Interface edits in an antibody Fv against a Bacillota anti-sigma factor antagonist

The target, an anti-sigma factor antagonist from Bacillota (possibly a single domain of it): MEINAKSADRKLLLELSGEIDHHGARDALRELELAVDAALPARLVLDMTGVTFMDSSGIALILRAQQRMQLLDGSVLVCNVPPQARRVLDAAGVGRLVTIR

The starting Fv: VH: QVQLVQSGAEVKKPGASVKVSCKASGYTFTDYIINWMRQAPGQGLEWMGWIIPDVDKTTYADKFQGRVTFTLDTSISTAYMELSRLRSDDTAVYYCARSQIYQSYVEALDIWGQGTLVTVSS VL: DVVMTQSPLSLPVTLGQPASISCRSSQSLDTSPDTSALHWYLQKPGQSPQLLIYEGSNRFSGVPDRFSGSGSGTDFTLKISRVEAEDVGVYYCMQDRLNPYTFGQGTKLEIK

Structure prediction before any mutation:
Amino acid sequence: MEINAKSADRKLLLELSGEIDHHGARDALRELELAVDAALPARLVLDMTGVTFMDSSGIALILRAQQRMQLLDGSVLVCNVPPQARRVLDAAGVGRLVTIR
Amino acid sequence: QVQLVQSGAEVKKPGASVKVSCKASGYTFTDYIINWMRQAPGQGLEWMGWIIPDVDKTTYADKFQGRVTFTLDTSISTAYMELSRLRSDDTAVYYCARSQIYQSYVEALDIWGQGTLVTVSS
Amino acid sequence: DVVMTQSPLSLPVTLGQPASISCRSSQSLDTSPDTSALHWYLQKPGQSPQLLIYEGSNRFSGVPDRFSGSGSGTDFTLKISRVEAEDVGVYYCMQDRLNPYTFGQGTKLEIK
């Protein structure tokens, strides 16, 4: 599980790759929170192009990201979601809280 | 007036590439996704993918992966679609259309370009 | 891919009469209890498509109220209460819940 962060113009792009599961999710959450706190963005973009697998730990990661962005009065976009991960997010109704493209 | 204006018709030989432009006006270019579709003569619509100008991220339908590239020139509010290694079955009208970035569950294509006919013939 | 199946493919209608077009998806398009990732477009002869209905049942700005959309899950319907000459063209349903986004085959509406 890896995160690549890019920041510009009050936008924070996090490129996620690998498997988002119980084993990697705690460290990924910590990295995400540090990046958000450092950038204080108005918009957070989670690009899931490189995600090969996701379980319910990925739901928790995205919901925590939403909670942090809500405190910043900002928004979250989740994009390029692979089909397996999209089915997990849809089953949990995550699209009610964040925009999924 | 909100509009998308596309480049003119093109005639290409098999194996060539084509680049279609889509110029936006009347709205903030980076607030909307640009989608690309095509329609072969007498047939239905086929989605090719999209580009998000705000963050310069793309998605391509699997069928076109490796042959299509979406690019932008935000200084002139223009999106581009380039299709390479053209075949005769790539003959179609190509459309750009915009959709919302930051509203949940909405990819509705509210404004469409006029279309660009690309003819691929030997 | 989500397969979108329209019925009928050809729809001759007398002016002033109602018309109904069905769209069925191979998977549920629901994104919330009240919302589906299903949109309807009209392509008039010689023109690019135009949005009629978004998210199952919402009329797009400027669309006459004789057009209505309904349905949920995998079954959706577009209705025209009184067909007018300007309604001639090909109607497409489209889903954008799952990549690739897919269209129905189209329903050609003609005046008898």

The site spans strand residues of the target (K11, L13, E15, R43 to V45, D47, S75 to L77, C79), helical residues (P83, R86, R87, D90, R96) and loop residues (N80, G93, T99, R101). Binder residues carry the prefix VH or VL, and residues without a prefix belong to the target. Numbering is sequential along each chain and follows no antibody scheme.

All structures and outcomes here are computed, and none has been confirmed by experiment. Each mutant is made from, and compared with, the best design so far, called the incumbent.

1. VH V106K in CDR-H3 is paired with VL P33E in CDR-L1. The starting Fv has no reliable placement on the target, so the old residues have no assignable contacts. The mutant is predicted to bind worse and is dropped. Its placement is also uncertain, leaving no contacts to explain the result.

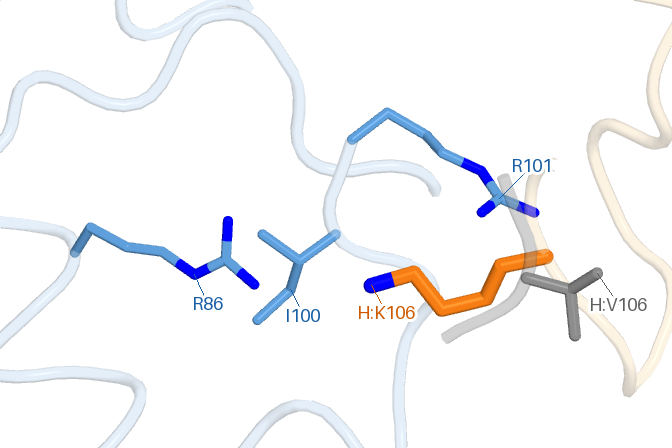
VH V106K is shown with target R86, I100 and R101, with the old side chain in gray, the new one in orange and target residues in blue. Only one of the repeated predictions is pictured each time, with dashes for its possible hydrogen bonds; a bond that most other predictions lack is treated as absent in the text.

2. VH I101A trims a branched CDR-H3 side chain, whose partners are likewise unknown, to a methyl group. This mutant is predicted to bind far better and becomes the incumbent. The Fv now takes a defined position, with VH A101 just brushing L77, T99 and R101. Since alanine contributes so little contact, the likely gain is room for the loop to settle against the target.

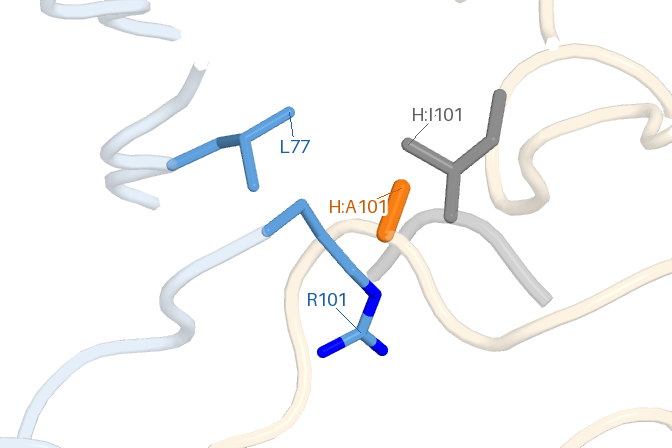
VH I101A is shown with target L77 and R101.

3. VH Y102N comes with VL D30Y. The CDR-H3 tyrosine lies against R43, S75, V76 and L77, while the CDR-L1 aspartate grazes D90. Together the edits are predicted to destabilize the complex greatly, and neither is kept. VH N102 makes only a backbone hydrogen bond to T99, VL Y30 still grazes D90, and the salt bridge from VH D31 to R43 is lost. Removing the ring from the strands is the likelier cause, though this pair cannot establish that.

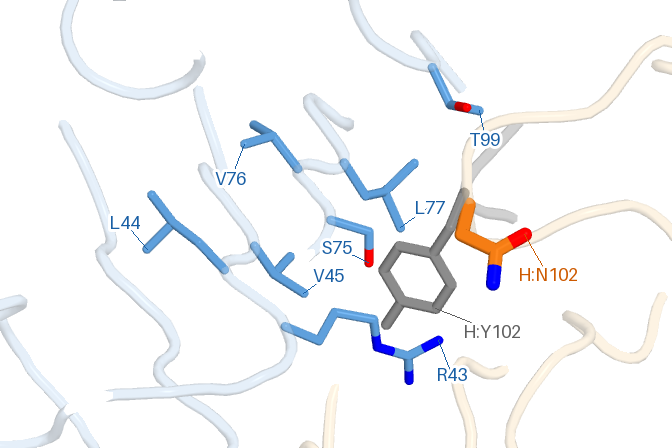
VH Y102N is shown with target R43, S75, V76, L77 and T99.

4. VH A101R puts a long, positive side chain where alanine lightly meets L77, T99 and R101. The mutant is predicted to bind far worse, so alanine stays. The Fv can no longer be placed with confidence. Crowding would account for both arginine and the original isoleucine, and nearby target arginines may add repulsion.

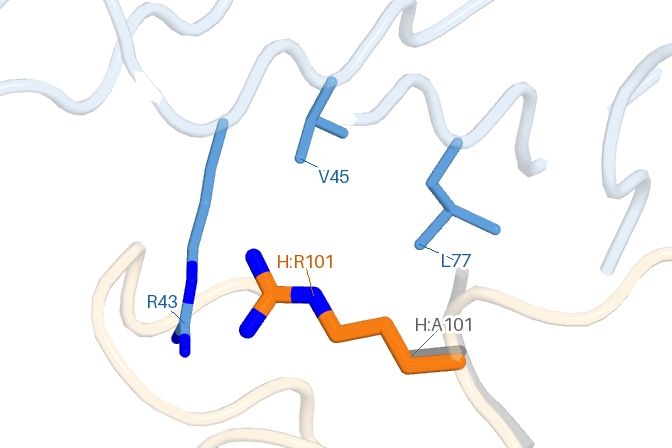
VH A101R is shown with target R43, V45 and L77.

5. VH I33Y and VH A101V enlarge two residues: the CDR-H1 isoleucine rests on R101, and the alanine skims L77, T99 and R101. The pair is predicted to destabilize the complex severely and is discarded. No dependable binding geometry remains. Valine may already be too large here, but the tyrosine could equally be responsible.

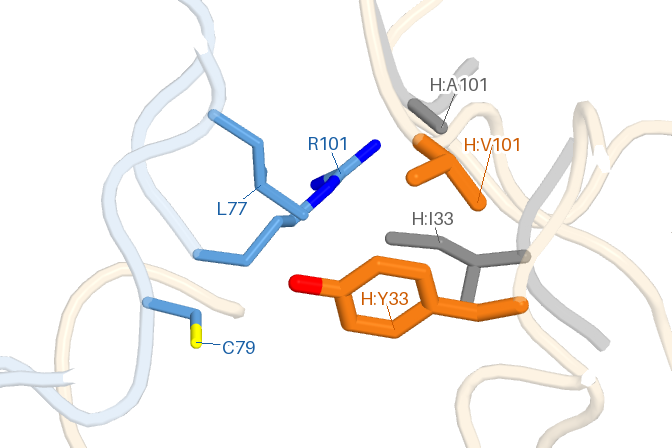
VH I33Y and VH A101V are shown with target L77, C79 and R101.

6. VH Y102S, on its own, replaces the ring that covers R43, S75, V76 and L77. Binding is predicted to be far worse, and the incumbent stands. Serine offers only a backbone hydrogen bond to T99. VH Q103 picks up contacts with G95 and V98, while VH S104 and VL T35 lose their hydrogen bonds to R96. The tyrosine probably both covers the strand surface and holds CDR-H3 in position.

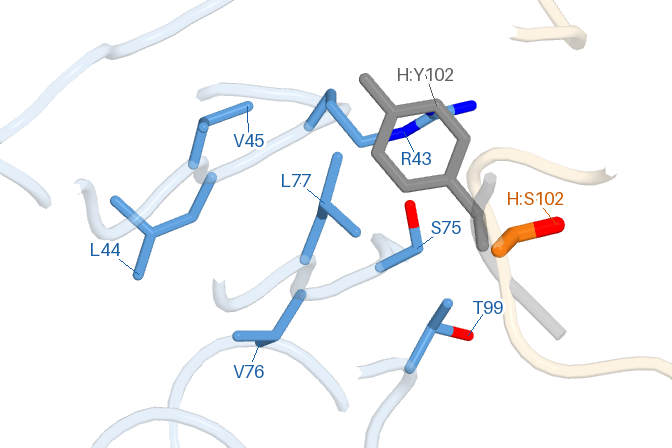
VH Y102S is shown with target R43, S75, V76, L77 and T99.

7. VH D54W changes a CDR-H2 aspartate that lies against K11 and R43, forms salt bridges with both and has a backbone hydrogen bond to K11. The mutant is predicted to bind worse and is set aside. Tryptophan leans on K11, R43 and V45 but makes none of those polar bonds. Added surface apparently cannot replace a negative charge at this basic patch.

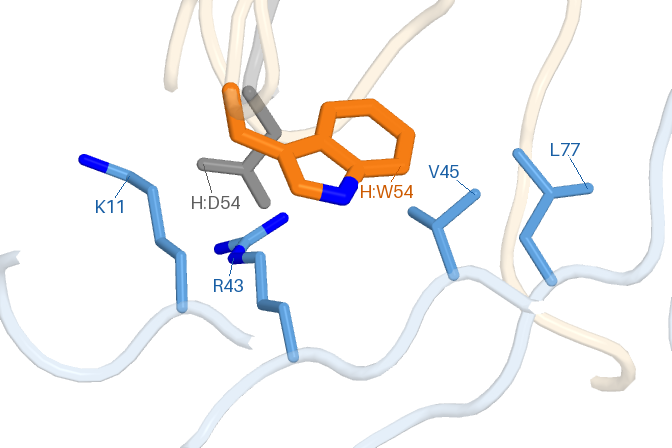
VH D54W is shown with target K11, R43, V45 and L77.

8. VL R97K exchanges one positive residue for another in CDR-L3. The arginine sits against R86 and D90, with a salt bridge to D90 and a backbone hydrogen bond to R86, whose like charge is close by. The edit is predicted to destabilize the complex and is not retained. Lysine preserves both bonds but loses the close packing, and hydrogen bonds to R96 disappear elsewhere. Shape therefore seems to matter beyond charge.

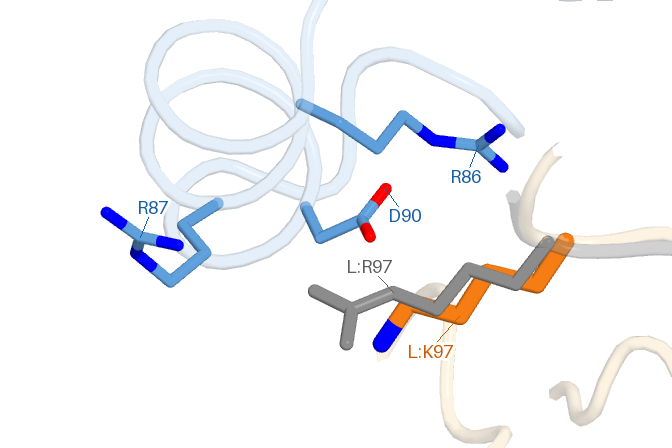
VL R97K is shown with target R86, R87 and D90.

9. VL T31V swaps a hydroxyl for a methyl on a CDR-L1 residue resting against D90. This mutant is predicted to bind worse, so threonine remains. Valine still touches D90, but VL T35 loses its hydrogen bond to R96 and VL R97 its packing against R86, although VH E107 gains a salt bridge to R101. A wholly nonpolar group may be a poorer neighbor for the target's carboxylate.

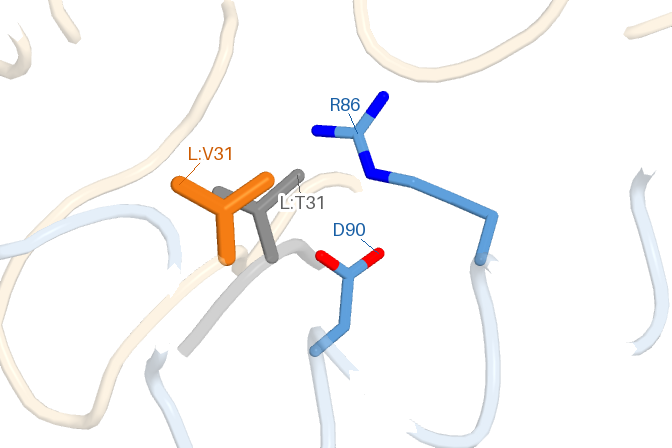
VL T31V is shown with target R86 and D90.

10. VL T31N replaces the same threonine beside D90 with a longer amide. The prediction is for far worse binding, and the incumbent is unchanged. Asparagine hydrogen-bonds to R86 and gives up the D90 contact, while hydrogen bonds to R96 are lost elsewhere. Taken with valine, this suggests that the position uses both threonine's branched shape and its hydroxyl.

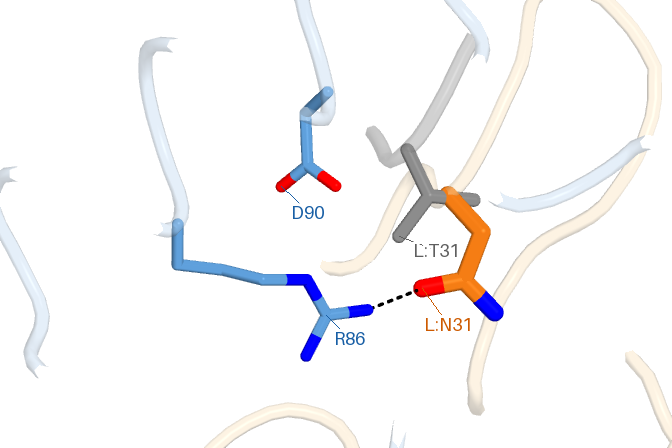
VL T31N is shown with target R86 and D90.

11. VL S32A removes the hydroxyl from a CDR-L1 serine lying against R96. The mutant is predicted to bind about as well as the incumbent, which keeps its place. Alanine makes the same contact, so the hydroxyl appears dispensable.

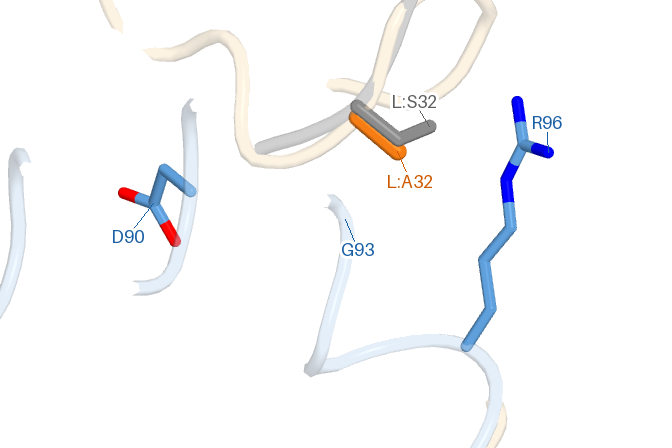
VL S32A is shown with target D90, G93 and R96.

12. VH Q103P puts proline at a CDR-H3 position that makes a backbone hydrogen bond to T99. It is predicted to destabilize the complex greatly and is rejected. Proline rests against L97 and V98, backbone bonding to T99 passes to VH A101 and VH Y102, and the tyrosine leaves V76 and L77. Proline lacks an amide hydrogen and restricts the backbone, which plausibly shifts the loop.

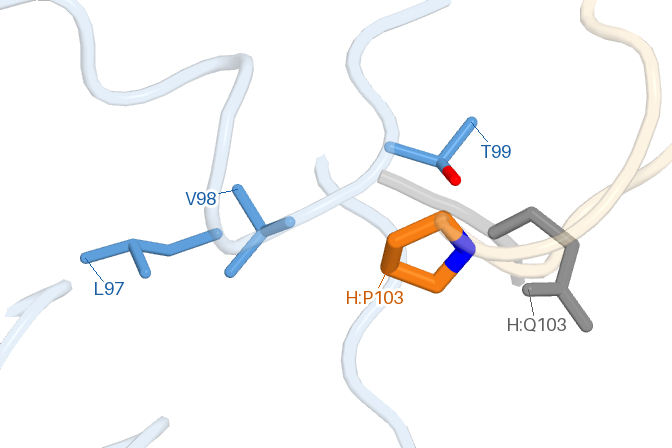
VH Q103P is shown with target L97, V98 and T99.

13. VH A101L and VH Q103L replace the alanine bordering L77, T99 and R101 and the glutamine bonded through the backbone to T99. The double mutant is predicted to bind far worse and goes no further. Its position on the target is unresolved. That fits a size limit at VH position 101, but the two leucines cannot be judged separately.

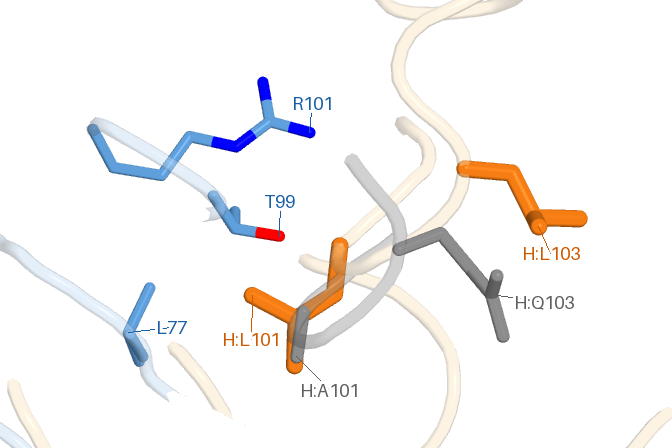
VH A101L and VH Q103L are shown with target L77, T99 and R101.

14. VH D54I and VH Y102R alter the aspartate paired with K11 and R43 and the tyrosine covering R43 and S75 to L77. Far worse binding is predicted, and both edits are dropped. No trustworthy arrangement of the complex emerges. Removing an acid and adding a base near R43 probably makes this patch repulsive, though each edit's share is unknown.

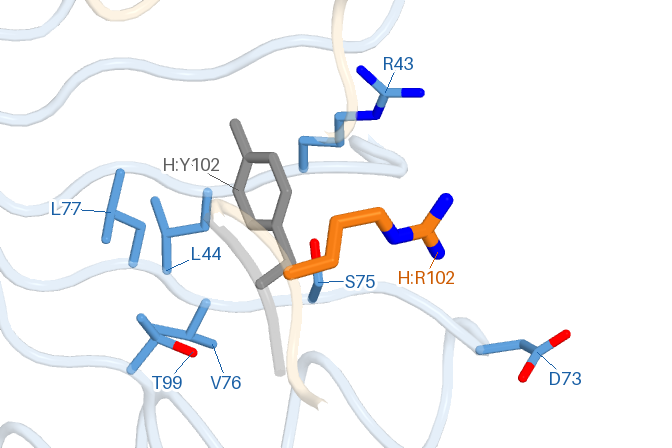
VH Y102R is shown with target R43, D73, S75, V76 and L77.

15. VH S99I accompanies VL R97Q. The CDR-H3 serine scarcely reaches R101, and the arginine forms a salt bridge with D90 while lying against the like-charged R86. The pair is predicted to stabilize the complex, giving a new incumbent. VH I99 now presses against R101, which also gains a salt bridge from VH E107. VL Q97 hydrogen-bonds to D90 and keeps both the backbone bond to R86 and the R86 packing that lysine lost. Fuller packing and reduced repulsion may outweigh contacts lost at C79 and R96, but neither edit can be credited alone.

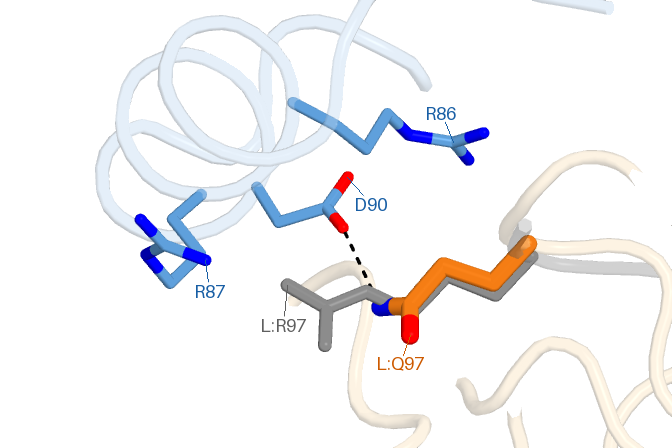
VL R97Q is shown with target R86, R87 and D90.

16. VH E107N substitutes a shorter, neutral amide for the CDR-H3 glutamate that forms a salt bridge with R101. The mutant is predicted to bind better and takes over as incumbent. Asparagine hydrogen-bonds to R101, and VH S104 gains a hydrogen bond to T99. One reading is that the amide costs less to remove from water and lets the loop sit more favorably.

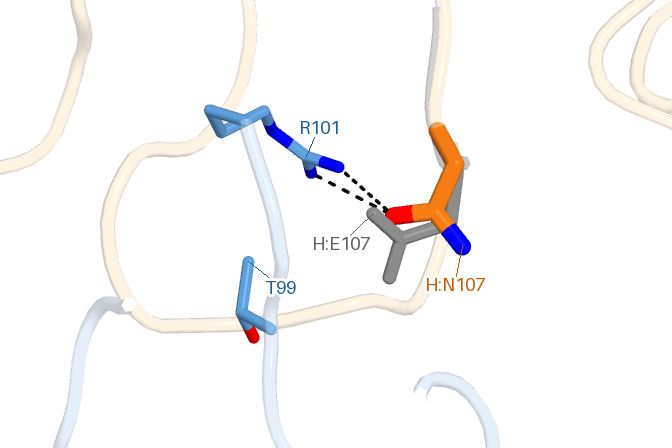
VH E107N is shown with target T99 and R101.

17. VH K57N is combined with VH Y102T. The CDR-H2 lysine forms salt bridges with E15 and D47, and the tyrosine now covers R43, V45, S75 and L77. These edits are predicted to destabilize the complex severely, so the incumbent holds. VH N57 has only a hydrogen bond to D47, and VH T102 only a backbone bond to T99. The tyrosine's loss could be enough, as VH Y102S suggests, leaving the lysine's contribution uncertain.

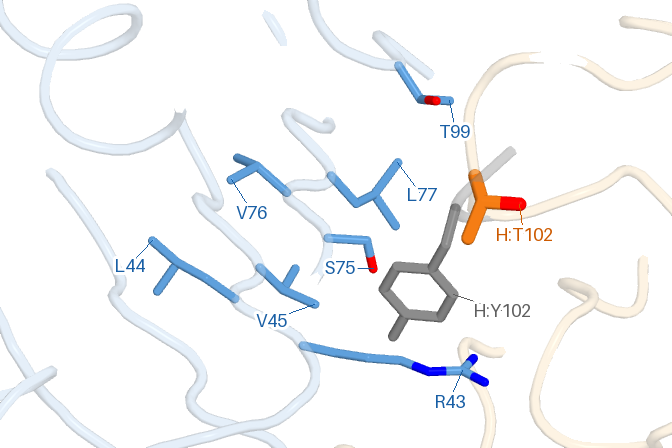
VH Y102T is shown with target R43, V45, S75, L77 and T99.

The best design of the series is mutant 16, which carries VH S99I, VH I101A, VH E107N and VL R97Q. Its interface is modelled with confidence, and it is predicted to bind far better than the starting Fv.

Its sequence: VH: QVQLVQSGAEVKKPGASVKVSCKASGYTFTDYIINWMRQAPGQGLEWMGWIIPDVDKTTYADKFQGRVTFTLDTSISTAYMELSRLRSDDTAVYYCARIQAYQSYVNALDIWGQGTLVTVSS VL: DVVMTQSPLSLPVTLGQPASISCRSSQSLDTSPDTSALHWYLQKPGQSPQLLIYEGSNRFSGVPDRFSGSGSGTDFTLKISRVEAEDVGVYYCMQDQLNPYTFGQGTKLEIK

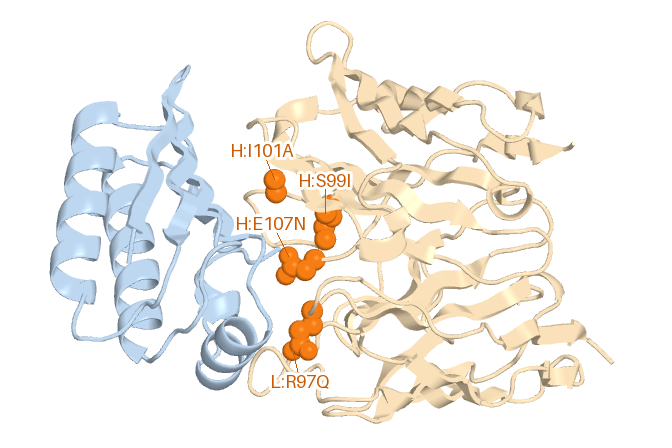
The whole final complex is shown with the target in pale blue, the binder in pale orange and the side chains that differ from the start as orange spheres.

The predictions favor, above all, a CDR-H3 that fits closely along L77, T99 and R101. That means a small alanine at VH position 101, a tyrosine at VH position 102 to cover the strands, and a backbone free to hydrogen-bond at VH Q103. Target R101 is better met by neutral VH N107 than by glutamate. Hydrophobic VH I99 is also favored, though only tested together with VL Q97, an amide that sits between R86 and D90.

Around this center, the favored design matches charges: VH D31 and VH D54 face the basic patch of K11 and R43, and VH K57 faces E15 and D47, although only VH D54 is tested alone. In CDR-L1, VL T31 suits D90, while VL position 32 accepts serine or alanine. The predictions argue against bulk at VH position 101, small polar replacements for VH Y102, proline at VH position 103, loss of the VH D54 charge, lysine at VL position 97, and valine or asparagine in place of VL T31.